# Side-chain swaps in a nanobody modelled against a halobacterial DUF7344 protein

The starting design was a 123-residue nanobody, modelled with all three CDR loops against its target, a DUF7344 domain-containing protein from Halobacteria. All structures and effects described here were predicted by a structural model and remain unverified by experiment.

Target sequence: MREDASRMAEDTWESLLTAISDPYRRQLLVALLDHNPQDDADLDPLDVVAETERESTVLESELVHNHLPKLDAMEIIRWDRDSGEISTGPEWDEVAPILELIHDHREDLPDGWL

Starting nanobody: QVQLQESGGGLVQAGGSLRLSCAASGQISSNYSMGWFRQAPGKEREFVALIGAGTSRTYYADSVQGRFTISRDNAETTVYLQMNSLKPEDTAVYYCAATNFINTVKQEKYDYWGQGTQVTVSS

Modelled complex:
């Protein structure tokens, strides 16, 4: 019989690695963390990824059909398809500190990771 | 249910300091962004400060930048607003609020609100 604490630790680590393994998911999550709320416009996920690629139509499809649904299913974010709004999910606090650590040390990371 | 309770308001002379506290029910402390808003007599409620969900990131309205500091205790159940170099225009009812939106100053996005604590700064 596996103990709940051991199972939870393995699931959390795997979920964290899955969430940040994709460059667009990683960049999106860091941008959500780093967004200045005093800017007039709400954060638009498409604007975040457009800075990293020129092929915005393909990337938009991947965001809407893969990345946002995956992050929502992992309960890291809540994505409202009708409004396009993104909020924190129940698992946000498991991922947010790691994102902050990565962002704070971005100069130590390979170019293009963030 | 989630409840927010402010404390620490009062009367202070200009140039003085106050520390506001907001006690939150435990279930929202790490997954919610916590913020302070204020409403002066005859004015609309306005954003003051925010500390982001699950991080140490903070944001301030321009009018309080450099004078006010928002922080969260280690247990993440209490949020503080340290107010230094107070001015008469800081006189207002201060509200603690919580939201699961990432980094927002829009008060309509905040789902939970305290009852408010009065801060009065005399000249």
């Amino acid at each position: 019989m596996r103990e709940d604490a051991s199972r939870m630790a393995e699931d959390t680590w795997e979920s964290l690695l899955t969430a940040i393994s994709d460059p667009y998911r990683r960049q999106l999550l860091v941008a959500l963390l780093d967004h200045n709320p005093q800017d007039d416009a709400d954060l638009d996920p498409l604007d975040v990824v457009a800075e990293t690629e020129r092929e915005s139509t393909v990337l938009e499809s991947e965001l809407v059909h893969n990345h946002l649904p995956k992050l929502d299913a992992m309960e890291i974010i809540r994505w409202d398809r009708d409004s396009g709004e993104i909020s924190t999910g129940p698992e946000w606090d498991e991922v947010a500190p790691i994102l902050e650590l990565i962002h704070d040390h971005r100069e130590d990371l390979p170019d293009g990771w963030l | 249910q989630v409840q927010l309770q402010e404390s620490g308001g009062g009367l202070v002379q200009a140039g003085g300091s106050l520390r506001l506290s907001c006690a939150a029910s435990g279930q929202i402390s790490s997954n919610y962004s916590m913020g302070w808003f204020r409403q002066a007599p005859g004015k609309e409620r306005e954003f003051v400060a925010l500390i982001g969900a699950g991080t140490s990131r903070t944001y301030y309205a321009d009018s309080v930048q450099g004078r006010f500091t928002i922080s969260r205790d280690n247990a993440e159940t209490t949020v503080y607003l340290q107010m230094n170099s107070l001015k008469p225009e800081d006189t207002a009812v201060y509200y603690c609020a919580a939201t699961n939106f990432i980094n927002t100053v829009k008060q309509e996005k905040y789902d939970y609100w305290g009852q408010g604590t009065q801060v009065t700064v005399s000249s």

Residues are numbered sequentially along each chain, without an antibody numbering scheme. CDR1 lay beside target Thr88, Pro90 and Asp93. CDR2 stretched from the target helix bearing Trp92 and Glu100 to the segment from Leu33 to Pro37. CDR3 hydrogen-bonded to the strand at target Thr88, set its Ile102 against target Leu32 and Trp92, and formed salt bridges with target Asp42 and Glu85. Each mutant was made from, and compared with, the best design so far, called the baseline.

## 1. p.Ser56Phe

Introducing p.Ser56Phe into the binder left its predicted affinity about the same. In CDR2, Ser56 had hydrogen-bonded to target Glu100 through both backbone and side chain, whereas phenylalanine found no stable partner. Binder Asn31 gained contacts with target Thr88 and Gly89, which may have compensated. The baseline was retained.

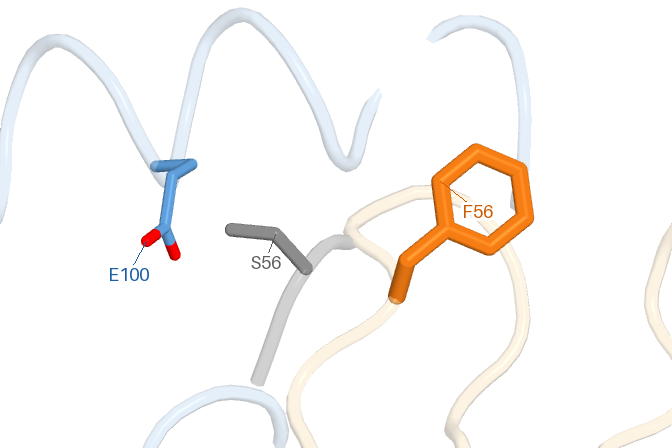
The p.Ser56Phe swap beside target Glu100, with the old side chain gray, the new one orange and target residues blue, as in all close-ups. Here and below, any dashes link polar atoms that lie close in one sampled model; some don't hold up in repeat predictions, and the text doesn't count them.

## 2. p.Val105Asn

Variant p.Val105Asn showed a gain in predicted affinity. The CDR3 valine had only rested against target Pro37. Asparagine kept that contact and added hydrogen bonds to the Pro37 backbone and target Gln38, suggesting that an amide suited this polar loop. Elsewhere, binder Asn31 gained bonds to target Thr88, while binder Tyr60 lost its bond to Gln38. This mutant became the baseline.

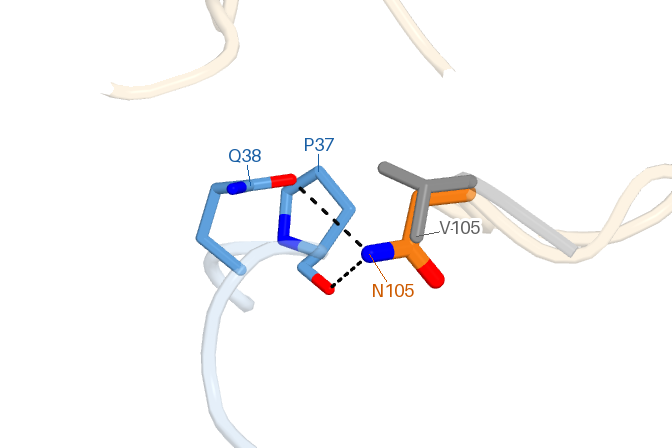
The p.Val105Asn swap with target Pro37 and Gln38.

## 3. p.Gly54Asp

For p.Gly54Asp, the predicted effect on binding was strongly unfavorable. Gly54 in CDR2 had just grazed target Ala96 and Pro97, and the mutant could not be placed reliably. A side chain may have crowded the helix or restricted the loop, with the negative charge possibly also repelled by target Glu100. The swap was discarded.

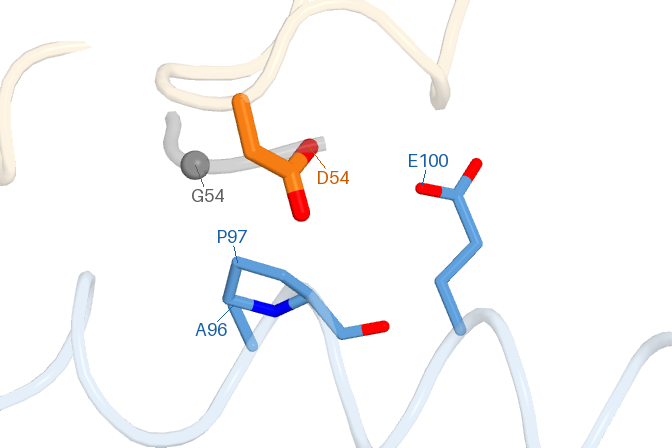
The p.Gly54Asp mutant laid onto the earlier pose, near target Ala96, Pro97 and Glu100.

## 4. p.Ile102Thr

Introducing p.Ile102Thr sharply lowered the predicted affinity. Ile102 in CDR3 had nestled against target Leu32, Thr88 and Trp92, and no dependable complex emerged without it. Threonine is also branched but smaller and more polar, so it probably served this largely hydrophobic pocket poorly. Isoleucine stayed.

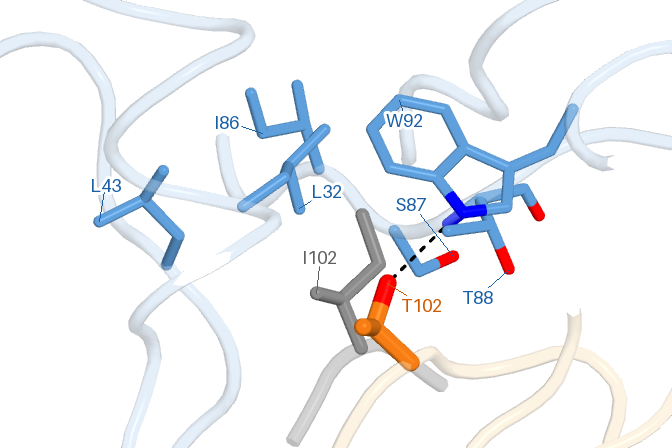
The p.Ile102Thr swap among target Leu32, Thr88, Trp92 and their neighbors.

## 5. p.Leu50Ile + p.Thr55Leu

Variant p.Leu50Ile + p.Thr55Leu showed essentially no change in predicted affinity. Both CDR2 positions kept their partners: residue 50 still brushed target Pro37, and Leu55 met target Leu33, Ala96 and Glu100 as threonine had. Despite small rearrangements elsewhere, the added hydrophobic bulk brought no evident benefit, and neither swap was kept.

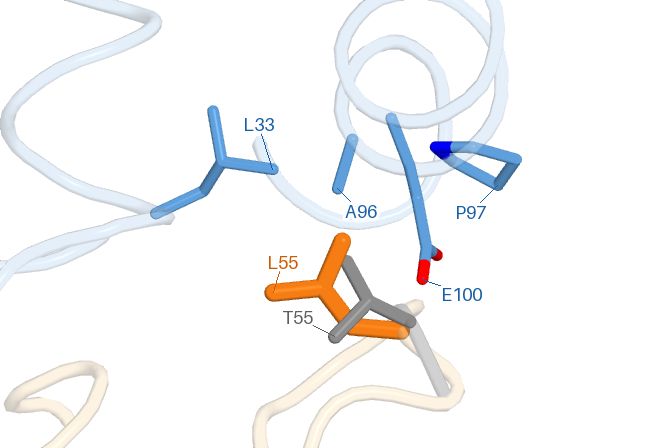
The p.Thr55Leu swap with target Leu33, Ala96, Pro97 and Glu100.

## 6. p.Asn103Phe

For p.Asn103Phe, the modelled effect on binding was highly unfavorable. Asn103 in CDR3 had hydrogen-bonded to the backbone of target Leu32, Leu33 and His35. A phenyl ring cannot make those bonds and needs more room, which plausibly explained why the mutant had no well-defined binding mode. It was rejected.

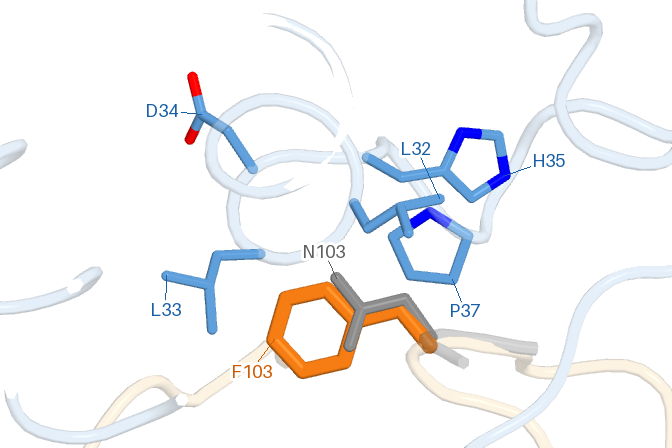
The p.Asn103Phe swap beside target Leu32 to His35 and Pro37.

## 7. p.Ser30Asp

Introducing p.Ser30Asp kept the predicted affinity near that of the baseline. Ser30 in CDR1 had hydrogen-bonded to target Asp93. Aspartate still touched that residue but exchanged the bond for a close approach of like charges. Exposure to solvent may have softened the repulsion. The baseline stood.

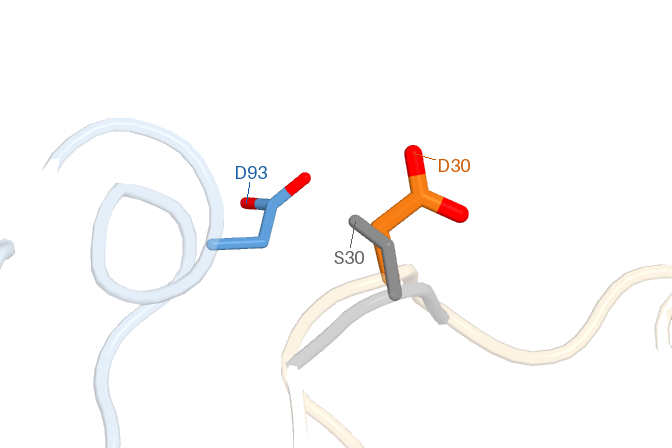
The p.Ser30Asp swap next to target Asp93.

## 8. p.Arg57Asp + p.Asn103Arg

Variant p.Arg57Asp + p.Asn103Arg showed a large loss in predicted affinity and could not be positioned with confidence. Arg57 in CDR2 had formed salt bridges with target Asp34 and Asp104, which aspartate would be expected to repel. At 103, a long, charged side chain replaced the compact amide that had gripped the target backbone. Either swap could have been responsible, and both were dropped.

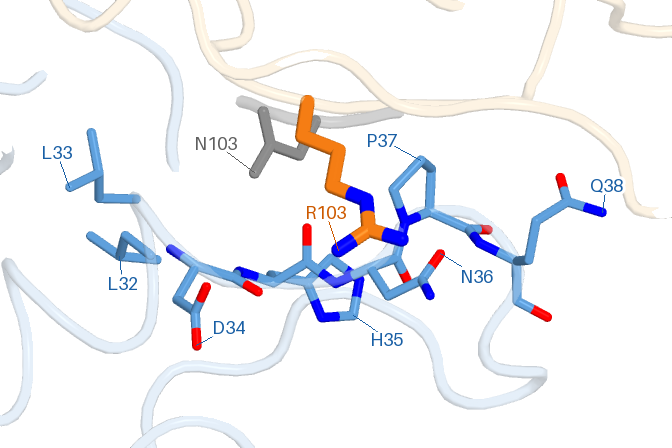
The p.Asn103Arg swap, with the mutant laid onto the earlier pose, beside target Leu32 to Gln38.

## 9. p.Ile102Asp

For p.Ile102Asp, the binding prediction was strongly unfavorable. As with threonine, no reliable arrangement of the complex was found. Aspartate would have surrendered hydrophobic contact with target Leu32 and Trp92 and buried a charge between them, probably at a high cost in lost hydration. The swap was not kept.

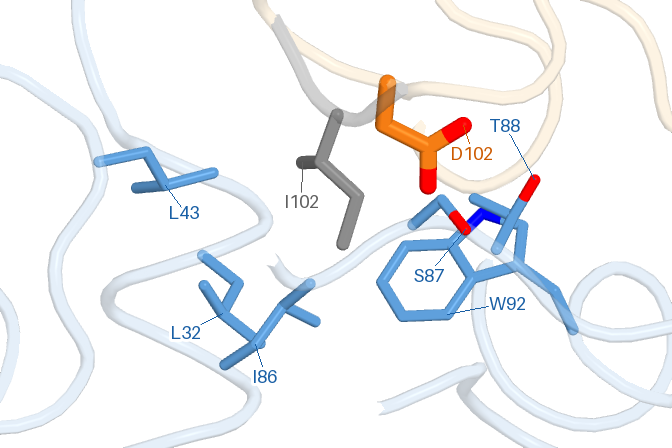
The p.Ile102Asp mutant laid onto the earlier pose, among target residues including Leu32, Thr88 and Trp92.

## 10. p.Tyr59Gln + p.Lys106Asn

Introducing p.Tyr59Gln + p.Lys106Asn lowered the predicted affinity. Tyr59 in CDR2 had bonded to the backbone of target Leu33 and covered target Asn36 and Pro37; glutamine reached only Pro37. In CDR3, residue 106 lost its salt bridge to target Asp42, although binder Lys109 took up that partner. Binder Asn105 also lost its bond to target Gln38. The cost could not be divided between the swaps, and the baseline remained.

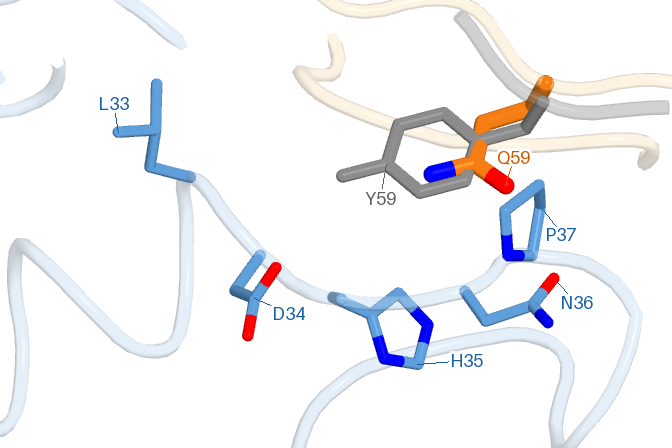
The p.Tyr59Gln swap beside target Leu33 to Pro37.

## 11. p.Ser56Thr

Variant p.Ser56Thr showed little change in predicted affinity. Threonine preserved the hydroxyl and the hydrogen bonds to target Glu100, while binder Asn31 lost contacts with target Thr88 and Gly89. Since phenylalanine had also been tolerated, position 56 appeared permissive. Serine was retained.

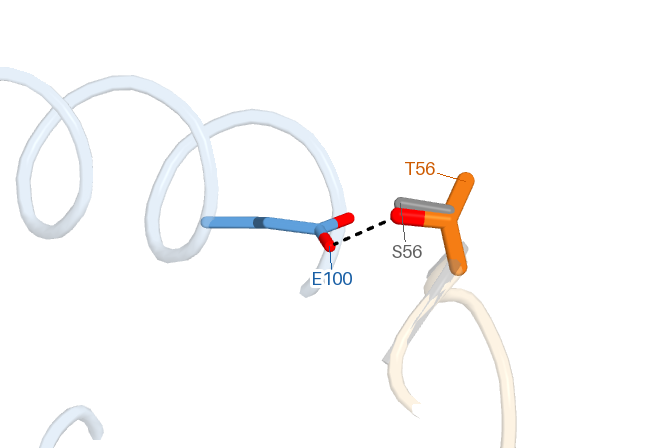
The p.Ser56Thr swap with target Glu100.

## 12. p.Ser30Arg + p.Phe101Thr

For p.Ser30Arg + p.Phe101Thr, the predicted effect on binding was neutral. Arg30 replaced the hydrogen bond to target Asp93 with a salt bridge. In CDR3, Phe101 had lain across target Glu85 and Ser87, whereas threonine only skimmed Ser87. A gain and a loss may have cancelled, or neither may have mattered much. Neither swap was carried forward.

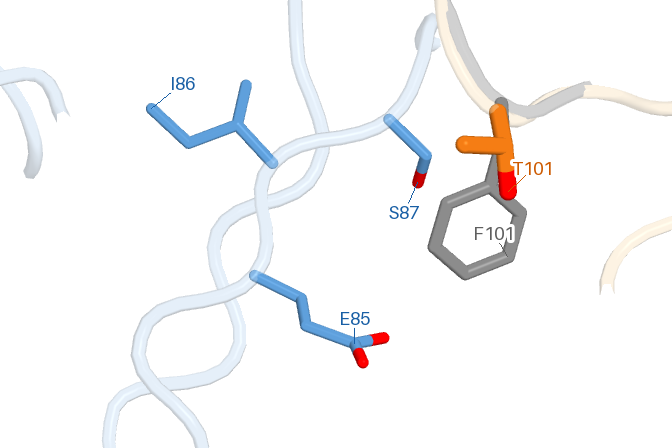
The p.Phe101Thr swap over target Glu85, Ile86 and Ser87.

## 13. p.Arg57Met + p.Tyr59Phe

Introducing p.Arg57Met + p.Tyr59Phe raised the predicted affinity. Met57 gave up the salt bridges to target Asp34 and Asp104 but lay against target Leu33, Asp34 and Glu100. Phe59 lost the hydrogen bond to the Leu33 backbone and spread across target Asp34 to Pro37, and binder framework residue Phe47 gained contact with Pro37. Close nonpolar contact seemed to outweigh the lost polar bonds, although neither swap could be credited alone. The pair entered the baseline.

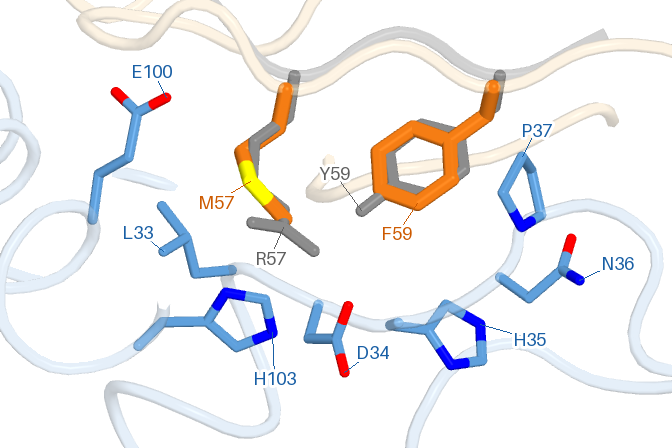
The p.Arg57Met + p.Tyr59Phe swaps with target Leu33 to Pro37, Glu100 and His103.

## 14. p.Phe59Leu

Variant p.Phe59Leu showed a steep loss in predicted affinity. Phenylalanine had covered target Asp34 to Pro37, and with leucine the binder's placement became uncertain. Hydrophobicity alone therefore seemed insufficient: this stretch probably required the broad, flat face of a ring. Phe59 was kept.

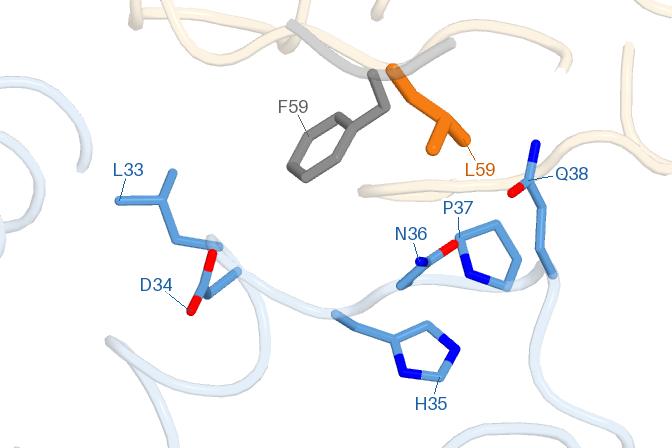
The p.Phe59Leu swap beside target Leu33 to Gln38.

## 15. p.Ile102Phe

For p.Ile102Phe, the binding prediction was favorable. Phenylalanine preserved the contacts of isoleucine with target Leu32, Ser87, Thr88 and Trp92 and also reached target Ile77 and Ile86. The pocket apparently had spare room that a larger nonpolar side chain could fill. This mutant became the baseline.

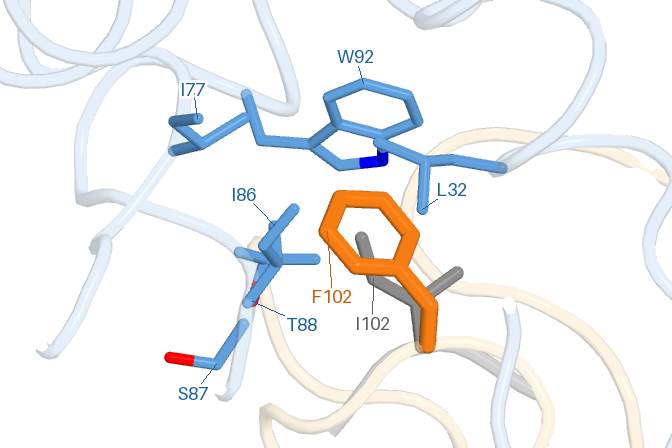
The p.Ile102Phe swap among target Leu32, Ile77, Ile86, Ser87, Thr88 and Trp92.

## 16. p.Ser30His

Introducing p.Ser30His left the modelled affinity roughly unchanged. Histidine stayed against target Asp93 but lacked the hydrogen bond made by serine. Together with the aspartate mutant, this suggested that the bond contributed little. The baseline was unchanged.

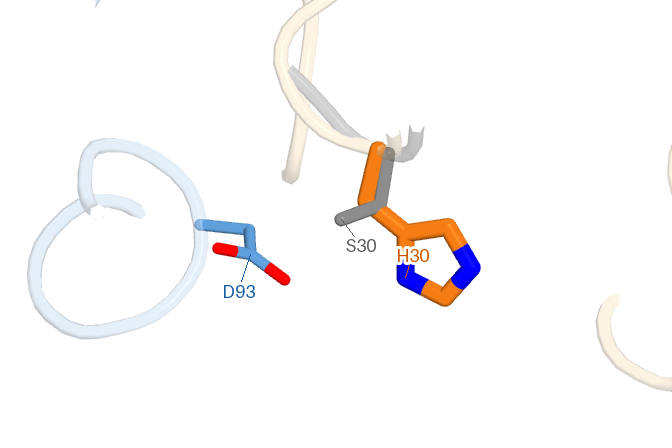
The p.Ser30His swap next to target Asp93.

## 17. p.Phe102Tyr

Variant p.Phe102Tyr showed a large loss in predicted affinity. Tyrosine still touched target Thr88 and Trp92 but lost Leu32, Ile77, Ile86 and Ser87, bonding instead to the backbone of target Leu33. Binder Asn31 also lost hydrogen bonds to Thr88. The pocket probably could not accommodate the added hydroxyl, displacing the ring and shifting the binder. The swap was rejected.

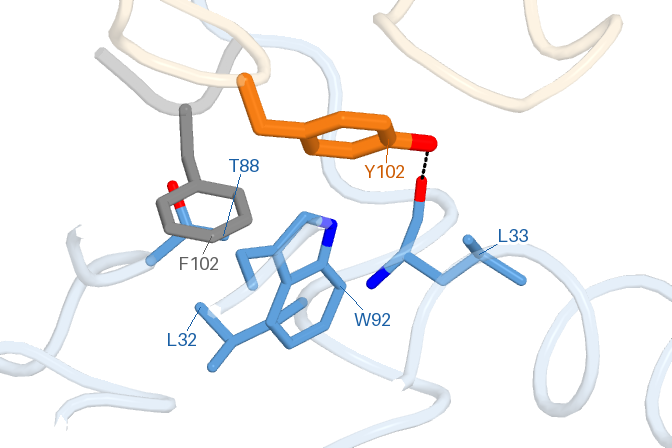
The p.Phe102Tyr swap, with the old binder laid onto the new pose, near target Leu32, Leu33, Thr88 and Trp92.

## 18. p.Phe59Tyr + p.Asn105Val

For p.Phe59Tyr + p.Asn105Val, which restored two starting residues, the predicted effect on binding was unfavorable. Tyr59 regained its bond to the backbone of target Leu33 but lost contact with target Asp34. Val105 could not hydrogen-bond to target Pro37 or Gln38. The result agreed with the earlier benefit of Asn105 but did not isolate the effect at 59. Neither reversion was kept.

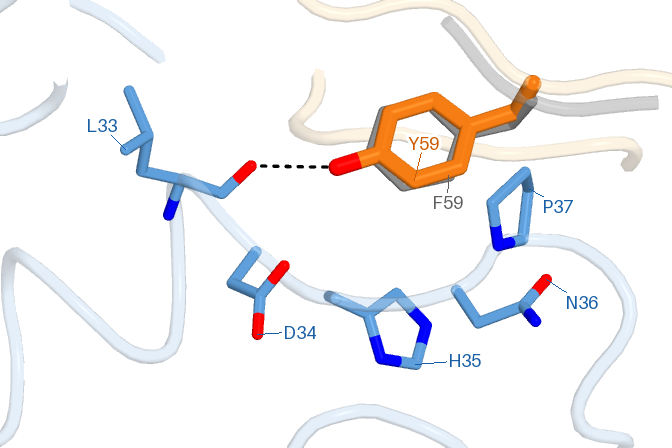
The p.Phe59Tyr swap beside target Leu33 to Pro37.

## 19. p.Gly54Pro

Introducing p.Gly54Pro lowered the predicted affinity. Proline pressed against target Asp93, Ala96 and Pro97, making more contact than glycine had, so the contacts did not explain the loss. Because aspartate had also fared poorly, the loop may have needed the small size or backbone freedom of glycine, which was retained.

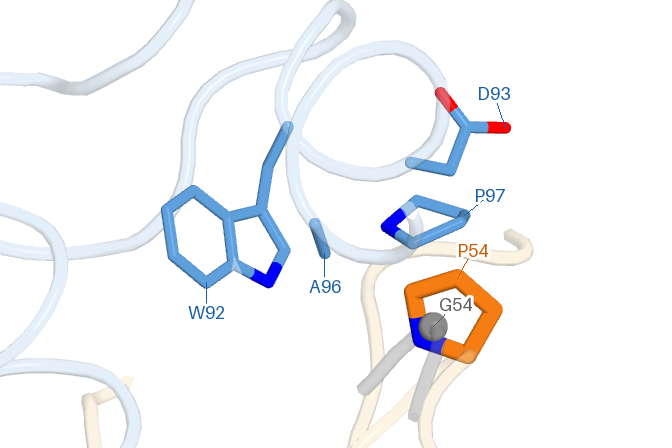
The p.Gly54Pro swap with target Trp92, Asp93, Ala96 and Pro97.

## The final design and the target's preferences

The best design was mutant 15, which differed from the start by p.Arg57Met + p.Tyr59Phe + p.Ile102Phe + p.Val105Asn. It was predicted to bind far better than the starting nanobody, and its interface was modelled with confidence.

Final nanobody: QVQLQESGGGLVQAGGSLRLSCAASGQISSNYSMGWFRQAPGKEREFVALIGAGTSMTFYADSVQGRFTISRDNAETTVYLQMNSLKPEDTAVYYCAATNFFNTNKQEKYDYWGQGTQVTVSS

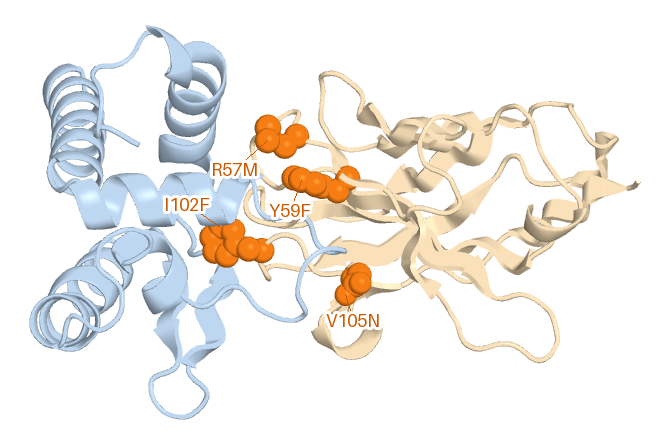
The whole final complex, with the target pale blue, the binder pale orange and the side chains that differ from the start as orange spheres.

The predictions favored an interface carried by binder positions 102, 103 and 59. Position 102 called for a large nonpolar side chain, with phenylalanine the best tried, in the pocket lined by target Leu32, Ile77, Ile86 and Trp92. Position 103 favored asparagine, bonded to the backbone of target Leu32, Leu33 and His35. Position 59 favored an aromatic ring over target Asp34 to Pro37, at its best as phenylalanine paired with Met57. Asparagine at 105 added support at target Pro37 and Gln38, while positions 30 and 56 tolerated varied side chains.

The predictions argued against a charge or hydroxyl at 102, bulky residues at 103, loss of the ring at 59 and replacement of Gly54. Although the target surface was acidic, the modelled gains came from well-fitted nonpolar contact and neutral hydrogen bonds, and none required a new salt bridge.